Side-chain swaps in a minibinder against an aspartyl protease from Bacilli

A tyrosine on a strand of this aspartyl protease from Bacilli offered a binder both an aromatic ring to lean on and a hydroxyl for hydrogen bonding. The site also took in an arginine, a loop bearing a phenylalanine and a short acidic helix, and a 94-residue minibinder met it with its second and third helices. All structures and binding effects described here were computed, not measured.

Target sequence: MQLIFENGLLLSTIEICYKGKRKCLNRVAIDSGSSHSFIDIDSVQDLGVAFENGDPIVRHFGIGGSEYSFSKILDYVKIGEKTFHKVPVDFGPLREWDIHGLIGLDILKSGEFLLDLKHLKLITMDERKLA

Starting binder: SISRPELAEELRQALARFKVSIIEEEAAYARELGLDTEETREMTARMADQMGAVLMRNFAASPGMTPEEAREDLEAIKAAARHYLRHKLRLLAQ

Each variant made one swap in the running best, initially the starting binder. The first was N to F at position 58, in helix 2, where the asparagine lay against target R59 and hydrogen-bonded to target Y68. Predicted binding stayed about level. The phenylalanine kept the R59 contact but lost the hydrogen bond, which was apparently dispensable. N58 was retained.

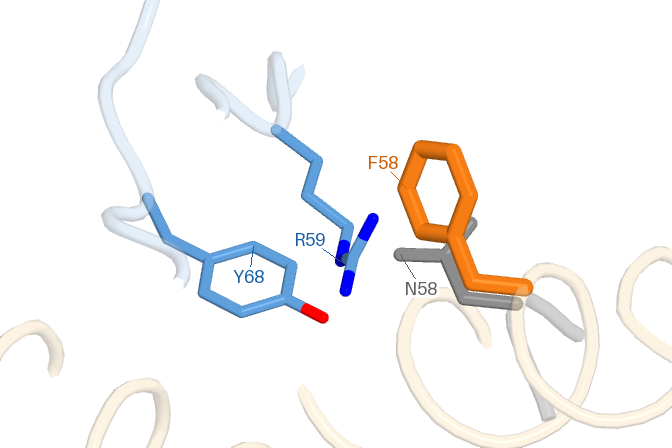
N to F at position 58, with the old side chain gray, the new one orange and target R59 and Y68 blue. In every panel, a dashed line is a polar contact in that particular model; the description keeps to bonds found in a majority of the models.

The swap of K to Y at position 88, in helix 3, removed a lysine that touched target A50, hydrogen-bonded to the backbone of target F51 and formed a salt bridge with target E52. When it was modeled, the complex was destabilized. The tyrosine only grazed A50 and F51, and a new contact between binder M43 and target F51 seemed not to compensate. The lysine stayed.

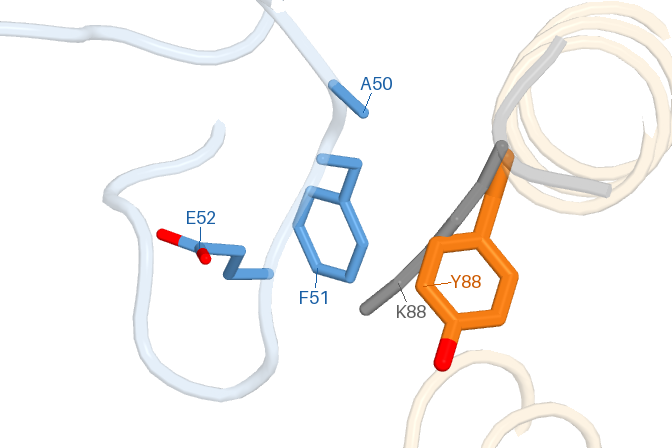
K to Y at position 88, beside target A50, F51 and E52.

One turn along, L to V at position 91 shortened a side chain resting on target Q45 and G48. Were the binder to take it on, the predicted result would be improved binding. Valine kept both contacts and added target A50, while binder Q94 now met target Q45 and hydrogen-bonded to its backbone. The smaller residue probably let the end of the helix settle closer. This variant became the running best.

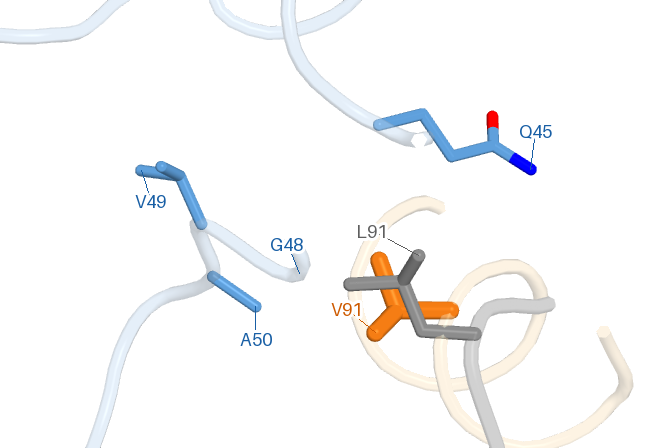
L to V at position 91, with target Q45, G48, V49 and A50.

E to L at position 72 replaced a helix 3 glutamate that had no lasting contact with the target. Computed binding hardly moved. The leucine found no partner either, so its nonpolar surface presumably went unused, and the swap was not kept.

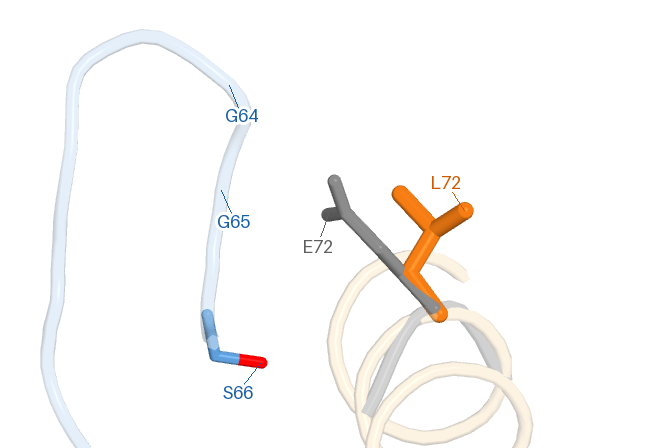
E to L at position 72, near target G64, G65 and S66.

A to S at position 80 added a hydroxyl to a helix 3 residue that just brushed target Y68. The modeled complex was essentially unaffected. Serine touched the tyrosine just as lightly, and a backbone hydrogen bond from binder M47 to target N53 brought no evident benefit. Alanine remained.

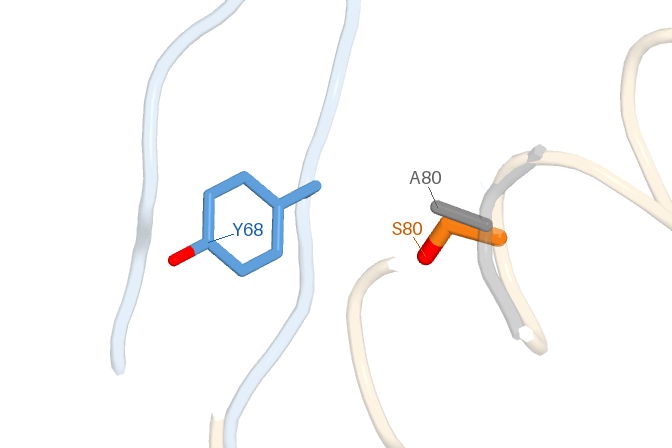
A to S at position 80, beside target Y68.

In helix 2, R to K at position 46 exchanged an arginine that skimmed target N53. Adopting it would be expected to leave binding much the same. Lysine preserved both the charge and the marginal contact, which likely explained the tie, and the running best stood.

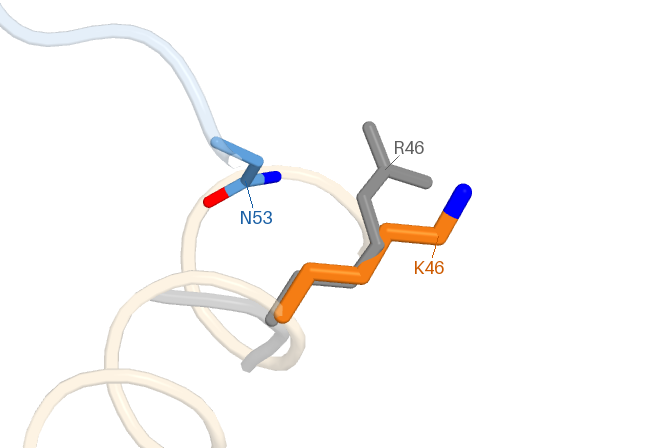
R to K at position 46, beside target N53.

E to M at position 72 put a flexible, nonpolar chain in place of the unengaged glutamate. Predicted binding held steady. The methionine just reached target G64, apparently too lightly to matter, and was not carried forward.

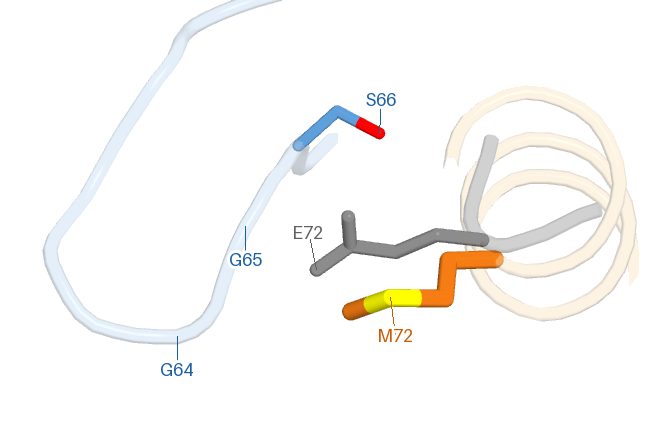
E to M at position 72, near target G64, G65 and S66.

I to M at position 77 altered a helix 3 residue seated on target Y68. When this was modeled, the complex was about as stable as before. Methionine held the same contact, and binder M51 and Y84 also came against the ring. Either nonpolar side chain seemed adequate here, and isoleucine stayed.

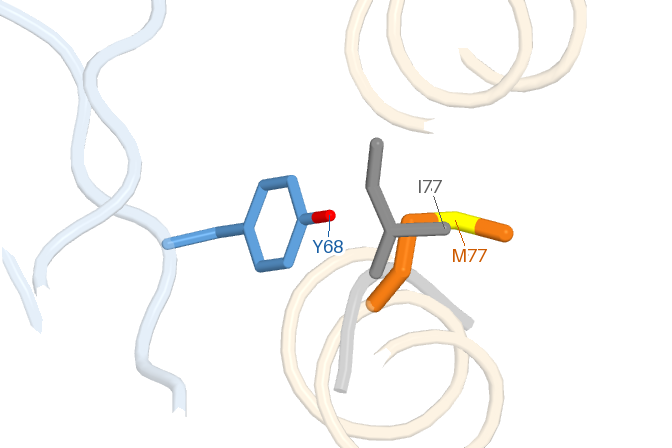
I to M at position 77, against target Y68.

D to L at position 73, also in helix 3, removed an aspartate that formed a salt bridge with target R59, hydrogen-bonded to target S66 and Y68, and lay against that tyrosine. A binder carrying this swap would be predicted to suffer a large loss of binding. The variant could not be placed reliably on the target, so its contacts were unknown. Leucine, similar in shape, could supply neither charge nor side-chain hydrogen bonds, which pointed to the carboxylate as an anchor. The swap was rejected.

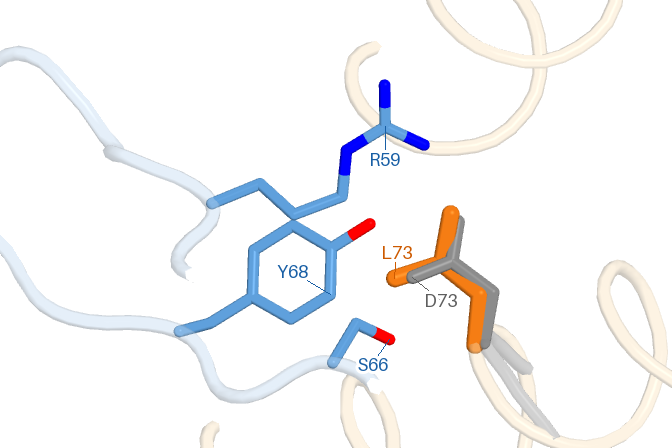
D to L at position 73, overlaid on the earlier pose with target R59, S66 and Y68.

E to Q at position 72 neutralized the neighboring glutamate, which had no steady partner on the target. Computed binding stayed put. Glutamine made only glancing contact with target G64 and S66 and was set aside. With leucine and methionine also tolerated, this position appeared to lie outside the working interface.

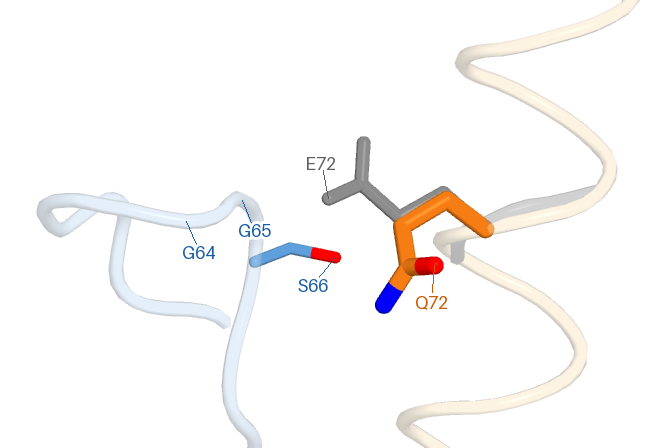
E to Q at position 72, near target G64, G65 and S66.

D to Q at position 73 substituted a longer, neutral amide for the aspartate that engaged target R59, S66 and Y68. In the model, the complex was severely destabilized, and again no dependable bound arrangement emerged. Because glutamine could still form hydrogen bonds, polarity alone seemed insufficient. The site probably needed the negative charge, the precise geometry of aspartate, or both, and D73 remained.

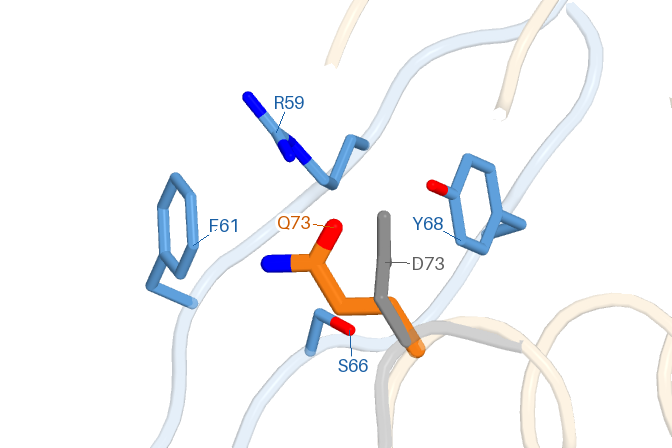
D to Q at position 73, overlaid on the earlier pose with target R59, F61, S66 and Y68.

V to R at position 91 placed a long, charged chain where valine nestled among target Q45, G48 and A50. Were the binder to accept it, much weaker binding would be expected. Arginine retained only G48, binder H87 lost its hydrogen bond to the backbone of target V49, and binder Q94 let go of target Q45. Together with the preference for valine over leucine, this suggested a snug spot where bulk disturbed the neighbors. Valine was kept.

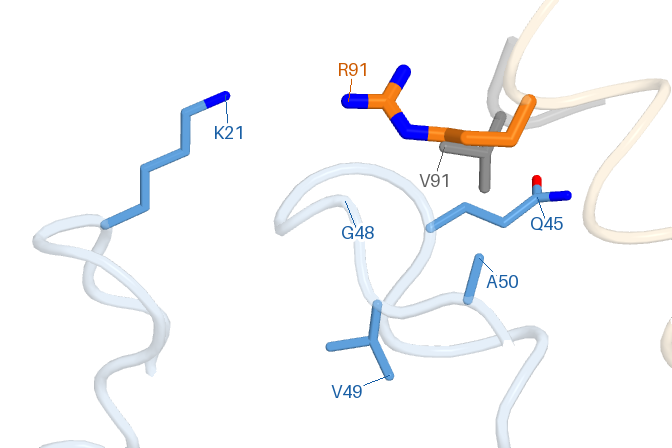
V to R at position 91, with target K21, Q45, G48, V49 and A50.

Q to H at position 50, in helix 2, replaced a glutamine that hydrogen-bonded to the backbone of target G54 and D55 and leaned on target I57. Predicted binding went down. Histidine gave up these contacts and rested on target F51 instead. Its rigid ring probably could not reach the loop backbone as the flexible amide had, and glutamine stayed.

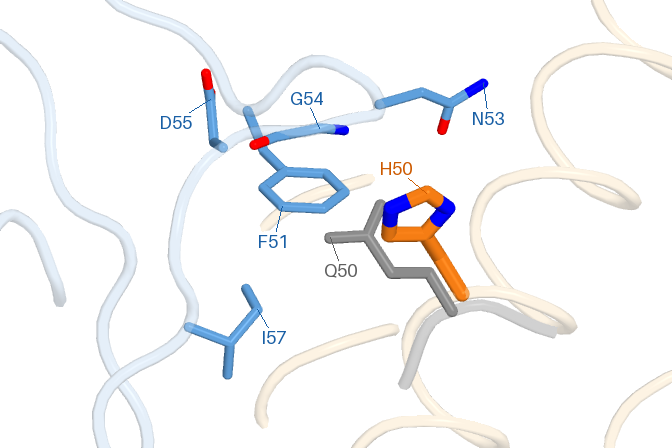
Q to H at position 50, with target F51, N53, G54, D55 and I57.

Y to L at position 84, in helix 3, removed a tyrosine that pressed on target I41, S69 and F70 and hydrogen-bonded to the backbone of target Y68 and S69. When the swap was modeled, the complex was stabilized. Leucine kept only F70, and binder H83 lost touch with target I41, so the contacts did not explain the gain. A smaller, wholly nonpolar residue may simply have fitted this hydrophobic patch more easily. The variant, carrying V91 and L84, became the running best.

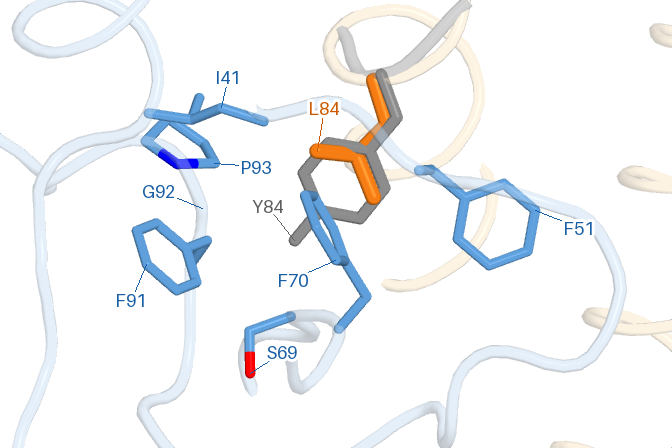
Y to L at position 84, with target I41, F51, S69, F70, F91, G92 and P93.

K to Y at position 88 was then tried in this new background, where the lysine touched target A50 and bonded to the backbone of target F51. Taking it on would, by prediction, weaken binding. Tyrosine again scarcely met either residue. Binder M43 reached target E52, but binder N58 lost target R59 and Y68, and binder D73 lost its bond to target S66. With no salt bridge at stake this time, the lysine's packing and backbone hydrogen bond were the likelier common explanation, and K88 was retained.

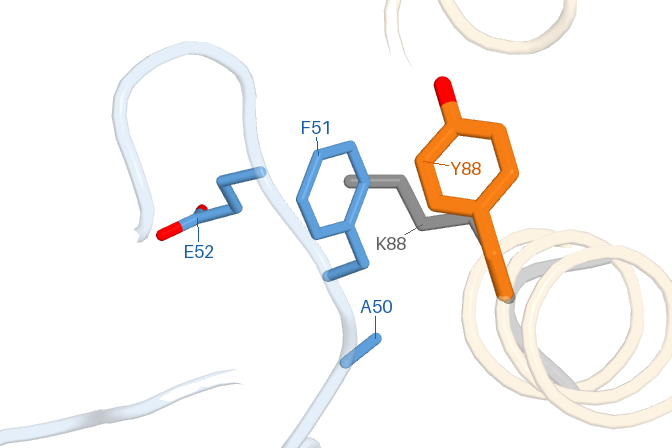
K to Y at position 88 in the L84 background, beside target A50, F51 and E52.

M to D at position 47, in helix 2, put a short acid in place of a methionine lying on target F51. Predicted binding rose sharply. Aspartate still touched F51, while binder Q50 and the backbone of binder R46 gained hydrogen bonds to target N53, and binder M51 came against F51 too. The shorter side chain may have let its neighbors close on the target loop, though an effect of charge could not be excluded. D47 joined L84 and V91 in the running best.

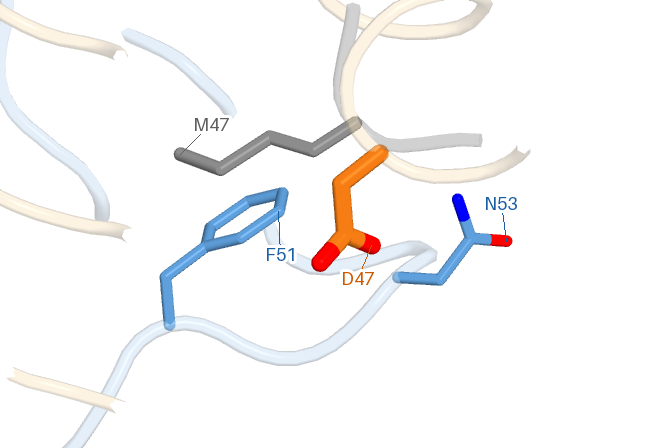
M to D at position 47, beside target F51 and N53.

R to K at position 90 changed a helix 3 arginine that formed a salt bridge with target D42. The modeled complex was little affected. Lysine lost the bridge and merely brushed target Q45, suggesting that this ion pair contributed little. Arginine remained.

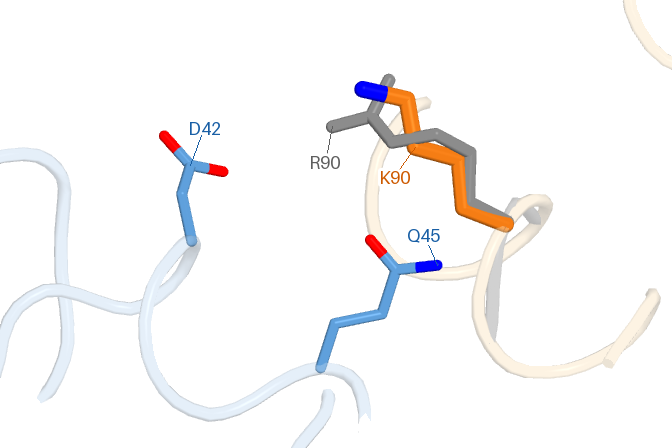
R to K at position 90, near target D42 and Q45.

V to A at position 54 trimmed a helix 2 residue in contact with target I57. Were the binder to adopt it, no real change in binding would be expected. Alanine still reached I57, which perhaps sufficed, although binder Q50 traded its contacts with target D55 and I57 for packing against target N53, and binder R46 lost its backbone bond to N53. The swap was not kept.

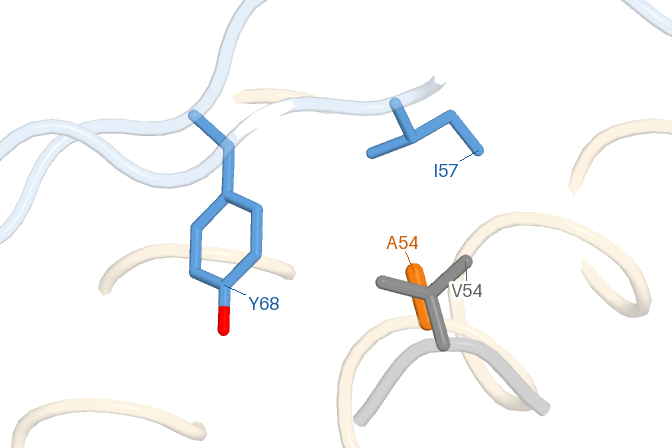
V to A at position 54, with target I57 and Y68.

R to M at position 57 removed the charge from a helix 2 residue with no persistent target contact. Computed binding was about the same. Methionine also stayed clear of the target, the likely reason for the tie, and the running best was unchanged.

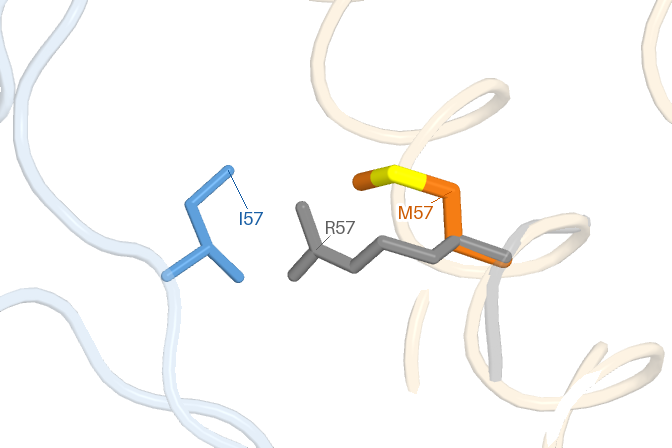
R to M at position 57, near target I57.

The best design overall combined L to V at position 91, Y to L at position 84 and M to D at position 47. It was predicted to bind far better than the starting binder, and its interface was modeled with confidence.

Final binder: SISRPELAEELRQALARFKVSIIEEEAAYARELGLDTEETREMTARDADQMGAVLMRNFAASPGMTPEEAREDLEAIKAAARHLLRHKLRVLAQ

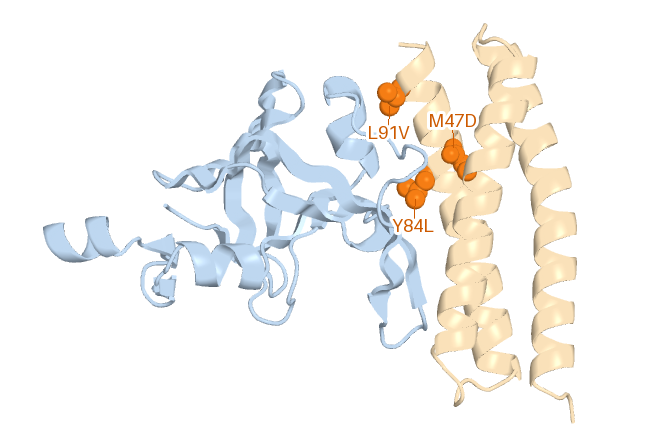
The final complex, with the target pale blue, the binder pale orange and the changed binder side chains D47, L84 and V91 as orange spheres.

The predictions favored an aspartate at binder position 73, facing target R59, S66 and Y68, with A76, I77 and A80 lying against the tyrosine. They favored glutamine at 50 and lysine at 88, flexible side chains able to hydrogen-bond to the backbone of the target loop, which binder H87 also engaged. Elsewhere they preferred the smaller of the residues tried: aspartate at 47 beside target F51, leucine at 84 against target I41 and F70, and valine at 91 among target Q45, G48 and A50. Binder positions 46, 54, 57, 58, 72, 77, 80 and 90 tolerated the swaps tested. The changes to avoid, on these predictions, were removing the carboxylate at 73, putting a long charged chain at 91, and trading the hydrogen bonds to the target backbone at 50 or 88 for a ring.